Client: The target is a methyltransferase type 11 domain-containing protein: MSEKRMSIQNNRNTAAAKAEAAYDPSMLNGTPRLDQSSVLAAYARWAPFYDFVFSRSFGFGRLFGLARRNALAHINARQGSLLEIGVGTGVALGDYARHLQVTGIDLSPEMLRVARKKVRDEGLTHVVDLLEMDASRLTFADGTFDTAATMFTITVVPHPEAVMAEIERVLKPGGEALIVSHFASERGWRHGLETLMTPLTSRLGWRPDFPVARLLDRPGLRHLETRSLDPFGVFSMVRLQRV

The starting nanobody, numbered sequentially along its chain, is: QVQLVESGGGPVEAGGSLRLSCAASGRTSSIYSMAWFRQAPGKEREFLSVLRKSFDDASIADSVKGRFTMSRDPAKITVYLQMNGLKPEDTAVYYCAAITNKYSGRLLDPSAYSDWGQGTQVTVSS

The predicted pose of the binder on its target:
Amino acid sequence: MSEKRMSIQNNRNTAAAKAEAAYDPSMLNGTPRLDQSSVLAAYARWAPFYDFVFSRSFGFGRLFGLARRNALAHINARQGSLLEIGVGTGVALGDYARHLQVTGIDLSPEMLRVARKKVRDEGLTHVVDLLEMDASRLTFADGTFDTAATMFTITVVPHPEAVMAEIERVLKPGGEALIVSHFASERGWRHGLETLMTPLTSRLGWRPDFPVARLLDRPGLRHLETRSLDPFGVFSMVRLQRV
Amino acid sequence: QVQLVESGGGPVEAGGSLRLSCAASGRTSSIYSMAWFRQAPGKEREFLSVLRKSFDDASIADSVKGRFTMSRDPAKITVYLQMNGLKPEDTAVYYCAAITNKYSGRLLDPSAYSDWGQGTQVTVSS
Repeated sequence: MSEKRMSIQNNRNTAAAKAEAAYDPSMLNGTPRLDQSSVLAAYARWAPFYDFVFSRSFGFGRLFGLARRNALAHINARQGSLLEIGVGTGVALGDYARHLQVTGIDLSPEMLRVARKKVRDEGLTHVVDLLEMDASRLTFADGTFDTAATMFTITVVPHPEAVMAEIERVLKPGGEALIVSHFASERGWRHGLETLMTPLTSRLGWRPDFPVARLLDRPGLRHLETRSLDPFGVFSMVRLQRV
Repeated sequence: QVQLVESGGGPVEAGGSLRLSCAASGRTSSIYSMAWFRQAPGKEREFLSVLRKSFDDASIADSVKGRFTMSRDPAKITVYLQMNGLKPEDTAVYYCAAITNKYSGRLLDPSAYSDWGQGTQVTVSS
């Protein structure tokens, strides 16, 4: 992966994301975050609390898995063609219902090599293909998919609005986008915790301060629901429908 | 539209080998996957193998794994089915198929394939 994507390798299970409240239009031109040095300094200050609170023995591995399982329950109830954006090493591929026709994309050739091996070794014939592709510039024709799903990815891409535009384009009318990630809360103790956690999670590419509203300002995608996927409200699914 | 032409079939003794070829022509850039099927008399078409556009290796049906392999010529739009250890039960018409429709249908299901060759007969004598 080029240095333009920061040093964090794709950590599908821990890679919630990189985002911040946008107030500078230059971030829309693909430039890095406004202030990498402040992110690194904040990380150093808060890293012990992050490691303590989110240790893997009680922690986010189980929350990621629970969130994924709950999202898969909805996805598997749908029919037709599915695009998975950010397929990574293919953790979800074996869990998609076999009546779906699944296409996956990722930018990492190394992740795709692992995912393709999984597809071959496990005989996953519902997986149509796994393609190296930038989600902000999809090569699929308009109206190709019944469902587009992205899990733990939208908050780490440099241009989430461009990705949403491509999702809108490739969905059939009436098709659904399902976006699973951590999104910033606006109030309550969770907001305070998320504000404190933002410096801690930036090293992993996760942005607990990513507002869901960034996904919703599109007249071509009707917001159907935002639903919590775990008991603590850490992960949500945003469902959108192509008009 | 693509055109698919199989070749390399014919009679072979049990235990022998054959290599089938399938050459694609026409709008070959629209091909997403290529597959081999076979159909014995009175039976439905049986999935044998599929090679997805972005994959280096084919997926092979369990019934022929270890005996059949599928490969592709990277310089041409040609796929091959190498069949070793042939048995009389392998006697069938062998078909090459392609998916050029956008991401529909299951790869095991013949109905997912939009383009088919005319088939080549393989006859395995005992």

Consultant: Every structure and every effect on binding here is a computational prediction, not a measurement.

Client: Would the p.Leu108Phe variant hurt the binder's grip on the target?

Consultant: Yes, it is predicted to weaken binding. Leu108, in the binder's CDR3 loop, rests against target Thr125, and phenylalanine does the same. The bigger ring finds no new partner and may be too bulky beside this small polar residue. The starting design remains the parent, the best so far.

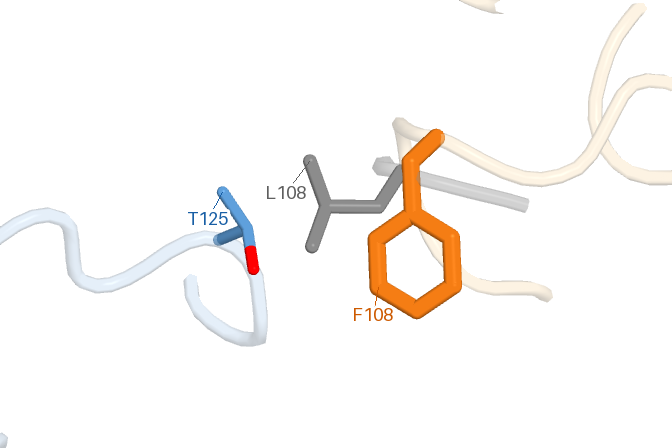
Position 108 with p.Leu108Phe beside target Thr125, showing the old side chain in gray, the new in orange and the target in blue. Throughout, dashed lines are the polar contacts of just the one model drawn; the text goes by what most predictions agree on, which may be fewer bonds.

Client: How does p.Ser59Asp alter the interaction?

Consultant: The predicted interaction is enhanced. Ser59, in CDR2, only grazes target Arg120, while aspartate grazes both Arg120 and Thr125. No salt bridge appears, but a negative charge near the arginine plausibly helps. This candidate becomes the parent.

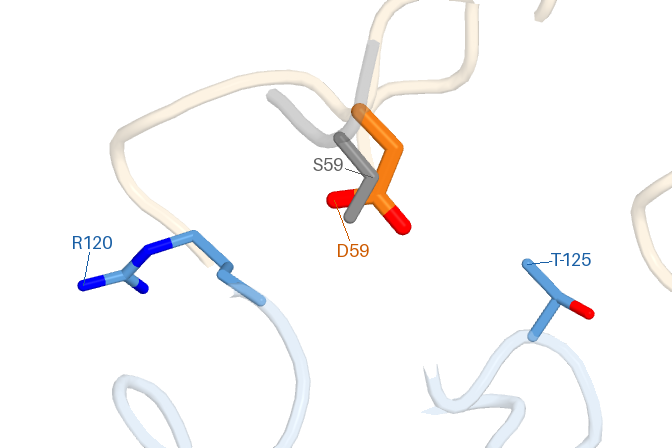
The p.Ser59Asp change with target Arg120 and Thr125.

Client: Is p.Phe55Asp a favourable change?

Consultant: No, it is predicted to be highly unfavourable. Phe55, in CDR2, lies against target Arg116, Val119 and Arg120 on a helix and Leu130 on a strand. With aspartate, no reliable binding arrangement emerges. Despite the nearby arginines, this site seems to want a broad nonpolar surface more than a negative charge.

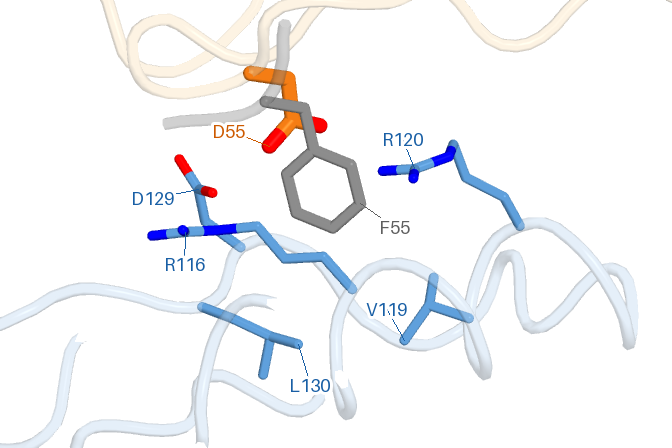
The p.Phe55Asp variant laid onto the parent's pose, with target Arg116, Val119, Arg120, Asp129 and Leu130.

Client: Would p.Arg52Asn loosen the binder's hold?

Consultant: Yes, predicted binding weakens sharply. Arg52, in CDR2, hydrogen-bonds to the backbone of target Leu124 and Val127 and lies along Val128 and Asp129. The asparagine variant cannot be placed with confidence, probably because it lacks arginine's reach and array of hydrogen-bond donors.

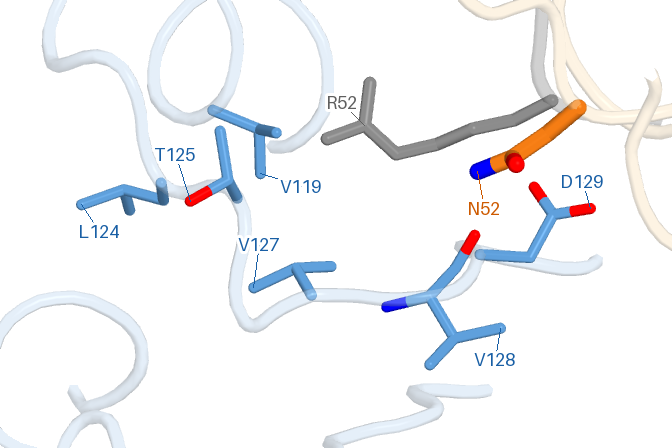
The p.Arg52Asn variant laid onto the parent's pose, with target Leu124, Val127, Val128, Asp129 and neighbours.

Client: What does p.Leu107Val do to the interaction?

Consultant: It is greatly diminished in the prediction. Leu107, in CDR3, only brushes target Thr125, Val127 and Val128. Valine sits against Thr125 and makes a backbone-to-backbone hydrogen bond with it. That looks like a gain, so the contacts do not explain the result.

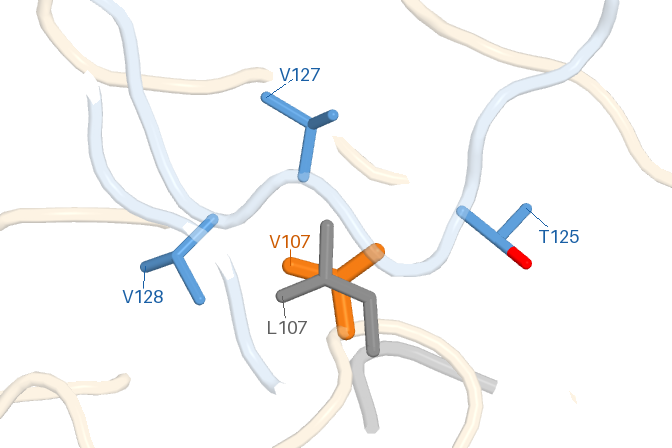
The p.Leu107Val change with target Thr125, Val127 and Val128.

Client: Could you say whether p.Arg52Gln favours binding?

Consultant: It is predicted to be strongly unfavourable. The binder adopts a different pose, in which Gln52 bonds to the backbone of target Leu130, replacing arginine's bonds to Leu124 and Val127. Glutamine is longer than asparagine, but apparently still cannot anchor the original arrangement.

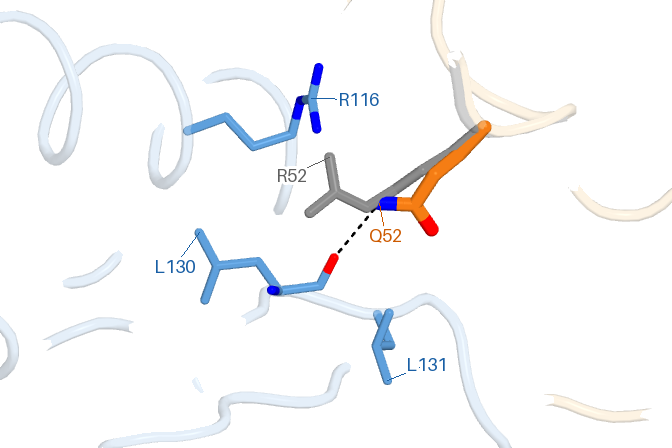
The p.Arg52Gln change, with the parent laid onto the new pose, near target Arg116, Leu130 and Leu131.

Client: Would p.Phe55Gln hurt the grip?

Consultant: Yes, binding is expected to weaken severely. The ring's contacts with target Arg116, Val119, Arg120 and Leu130 give way to no dependable pose. Glutamine is neutral, so aspartate's charge is probably not the whole problem at this position.

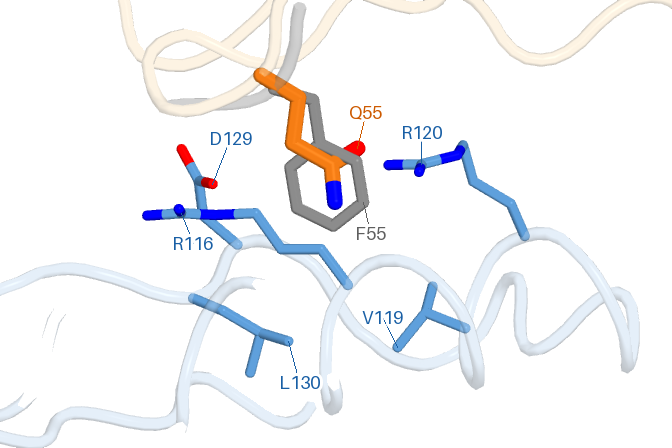
The p.Phe55Gln variant laid onto the parent's pose, with target Arg116, Val119, Arg120, Asp129 and Leu130.

Client: State how p.Ser54Arg alters the interaction.

Consultant: The modelled interaction is much diminished. Ser54, in CDR2, hydrogen-bonds to target Arg116 and Asp129 through both backbone and side chain, and also to the backbone of Leu130. With arginine, the placement becomes uncertain. A long, positive side chain likely crowds this spot and repels Arg116.

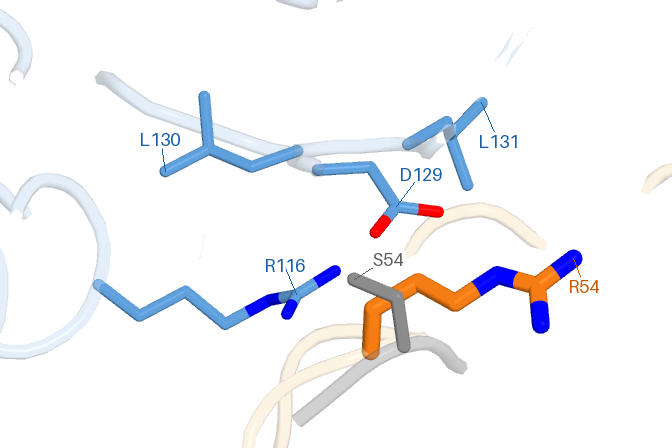
The p.Ser54Arg change with target Arg116, Asp129, Leu130 and Leu131.

Client: Is p.Leu108Ser favourable for binding?

Consultant: Yes, it is predicted to be favourable. Serine keeps leucine's contact with target Thr125 and adds a hydrogen bond to it. Binder Leu107 gains a backbone bond with Thr125 and contact with Val128, and Asp59 settles against Arg120. Binder Ser54 loses its bonds to Arg116, and Tyr103 loses contact with target Thr103. Given the phenylalanine result, small and polar seems to suit position 108. This is the new parent.

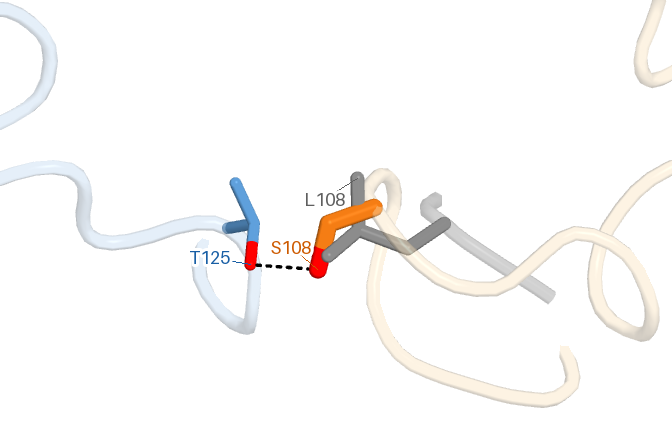
The p.Leu108Ser change with target Thr125.

Client: Would the p.Phe55Leu variant weaken the hold?

Consultant: Yes, by a large predicted margin. In this parent, Phe55 touches target Arg116, Val119, Arg120, Asp129 and Leu130, whereas leucine yields no trustworthy pose. Being hydrophobic appears insufficient. The flat aromatic face, which can lie against arginines and aliphatic groups alike, probably matters.

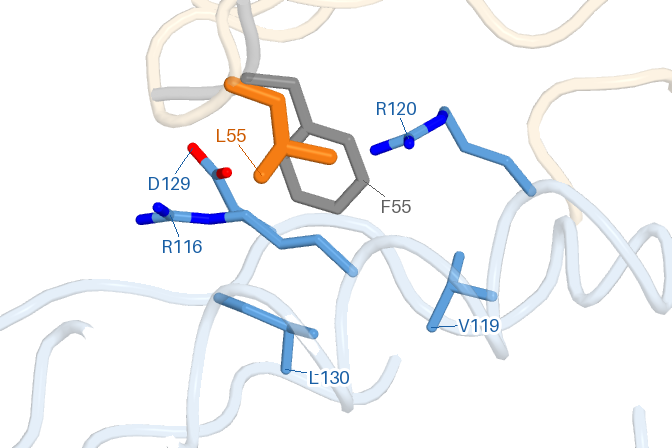
The p.Phe55Leu variant laid onto the parent's pose, with target Arg116, Val119, Arg120, Asp129 and Leu130.

Client: How does p.Leu107Ile affect the interaction?

Consultant: The computed interaction is greatly diminished. Isoleucine keeps the backbone bond with target Thr125 but leans on that residue instead of Val128. Binder Arg52 and Ser54 gain bonds to target Val128 and Arg116, yet the candidate still falls well behind. Like valine, isoleucine branches next to the backbone, which may fit poorly here.

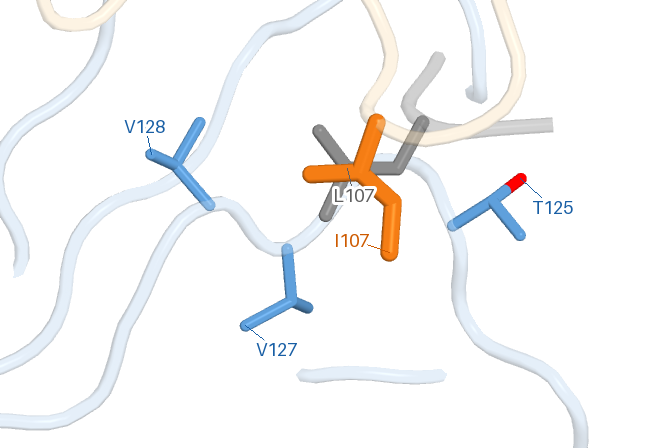
The p.Leu107Ile change with target Thr125, Val127 and Val128.

Client: Does p.Tyr32Arg count as a favourable change?

Consultant: Yes, the prediction favours it. Position 32, in CDR1, makes no steady target contact as either tyrosine or arginine. Elsewhere, binder framework residue Phe47 comes to rest against target Thr125. Any benefit is presumably indirect, and the contacts do not reveal how it arises. The change joins the parent.

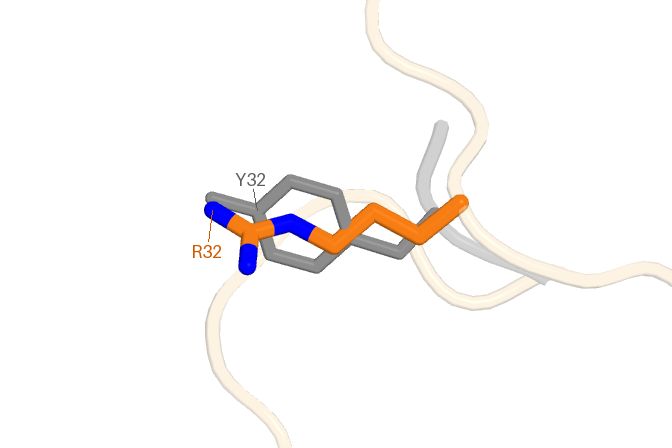
The p.Tyr32Arg change, with no target residue close enough to draw.

Client: On this parent, would p.Arg52Asn hurt the grip?

Consultant: Yes, predicted binding again falls steeply. Arg52 still bonds to the backbone of target Leu124 and Val127, and asparagine again leaves no convincing pose. The changes adopted since do not appear to make this anchor dispensable.

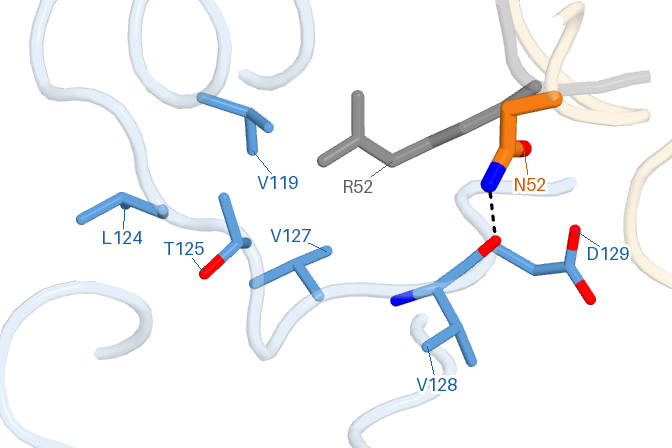
The p.Arg52Asn change with target Leu124, Val127, Val128, Asp129 and neighbours.

Client: What effect does p.Leu107Lys have on the interaction?

Consultant: It is predicted to be much diminished. Leu107 now touches both target Thr125 and Val128 and keeps its backbone bond with Thr125. With lysine, no pose is credible. Charge may be unwelcome beside Val128, and together with valine and isoleucine, this suggests a need for leucine's particular nonpolar shape.

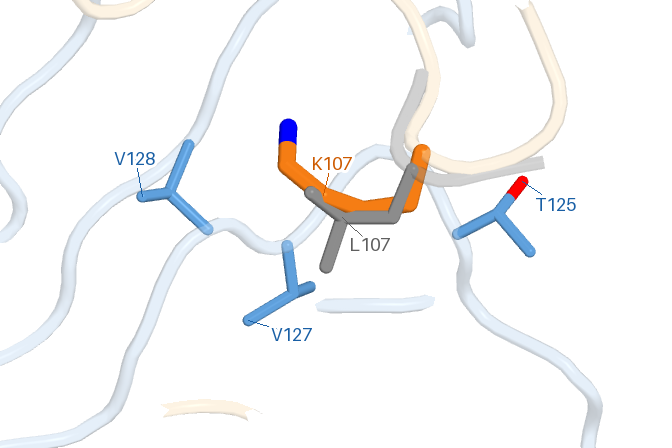
The p.Leu107Lys change with target Thr125, Val127 and Val128.

Client: Is p.Tyr103Asp favourable?

Consultant: No, it is predicted to be unfavourable. Tyr103, in CDR3, lies against target Gln101 and Val128, while aspartate holds no steady contact. Binder Arg106 also loses target His126, and Leu107 loses Val128. The ring probably helps seat the surrounding loop.

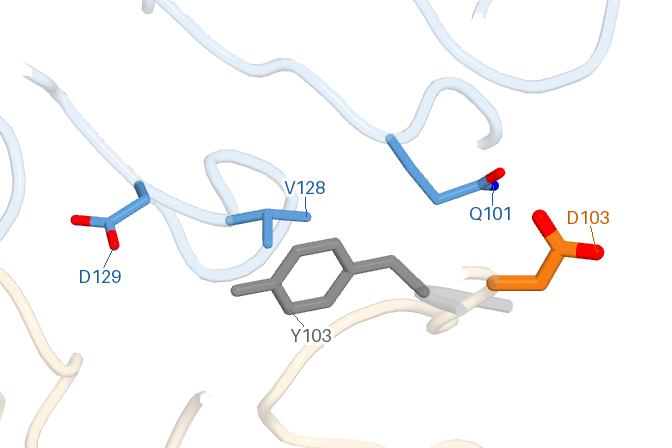
The p.Tyr103Asp change with target Gln101, Val128 and Asp129.

Client: Would p.Asp57Leu harm the binder's hold?

Consultant: Yes, the expected weakening is large. Asp57, in CDR2, sits against target Arg120 and forms a salt bridge with it. Leucine is similar in size but cannot pair with that charge, which likely explains why no reliable pose remains.

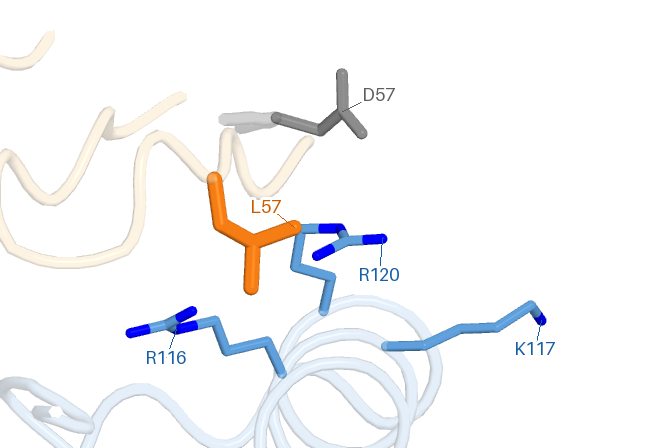
The p.Asp57Leu variant laid onto the parent's pose, with target Arg116, Lys117 and Arg120.

Client: How does p.Arg52Gln alter the interaction on the current parent?

Consultant: The predicted interaction is greatly diminished. Glutamine bonds to target Arg120 and the Val128 backbone and touches Asp129, but lacks arginine's bonds to Leu124 and Val127. Binder Arg32 gains a salt bridge with Asp129, and Ser54 and Asp57 gain backbone bonds to Arg116 and Arg120. Meanwhile, binder Phe47 loses Thr125, and Tyr103 loses Gln101 and Val128. The new polar contacts apparently cannot replace the arginine anchor.

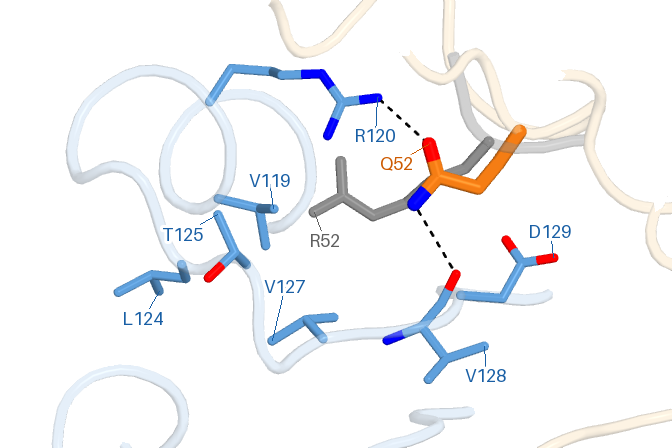
The p.Arg52Gln change with target Arg120, Leu124, Val127, Val128, Asp129 and neighbours.

Client: Which design comes out best overall?

Consultant: The one carrying p.Tyr32Arg/p.Ser59Asp/p.Leu108Ser, which has a confidently modelled interface and is predicted to bind far better than the start: QVQLVESGGGPVEAGGSLRLSCAASGRTSSIRSMAWFRQAPGKEREFLSVLRKSFDDADIADSVKGRFTMSRDPAKITVYLQMNGLKPEDTAVYYCAAITNKYSGRLSDPSAYSDWGQGTQVTVSS

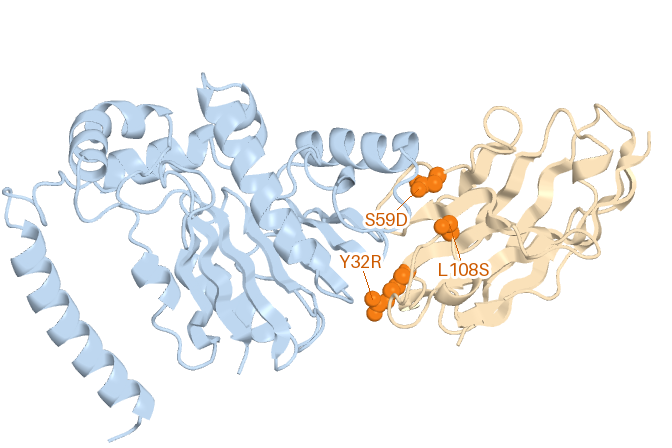
The final complex, with the target pale blue, the binder pale orange and the changed side chains as orange spheres.

Client: What does this target want from a binder?

Consultant: The predictions favour a CDR2 core of four residues. Arg52 reaches the backbone of target Leu124 and Val127, and a small Ser54 bonds to Asp129 and Leu130. Aromatic Phe55 covers the patch between helix and strand, and acidic Asp57 pairs with Arg120.

In CDR3, they favour Tyr103 against target Gln101 and Val128, and specifically leucine at 107, against Thr125 and Val128. The gains come around this core: an acid at 59 near target Arg120, a small hydrogen-bonding residue at 108 beside Thr125, and arginine at 32, for unclear reasons.

They argue against shorter, neutral replacements for Arg52, a long positive residue at 54, losing the ring at 55 or 103, and removing the charge at 57. They also disfavour valine, isoleucine or lysine at 107, and a bulky ring at 108.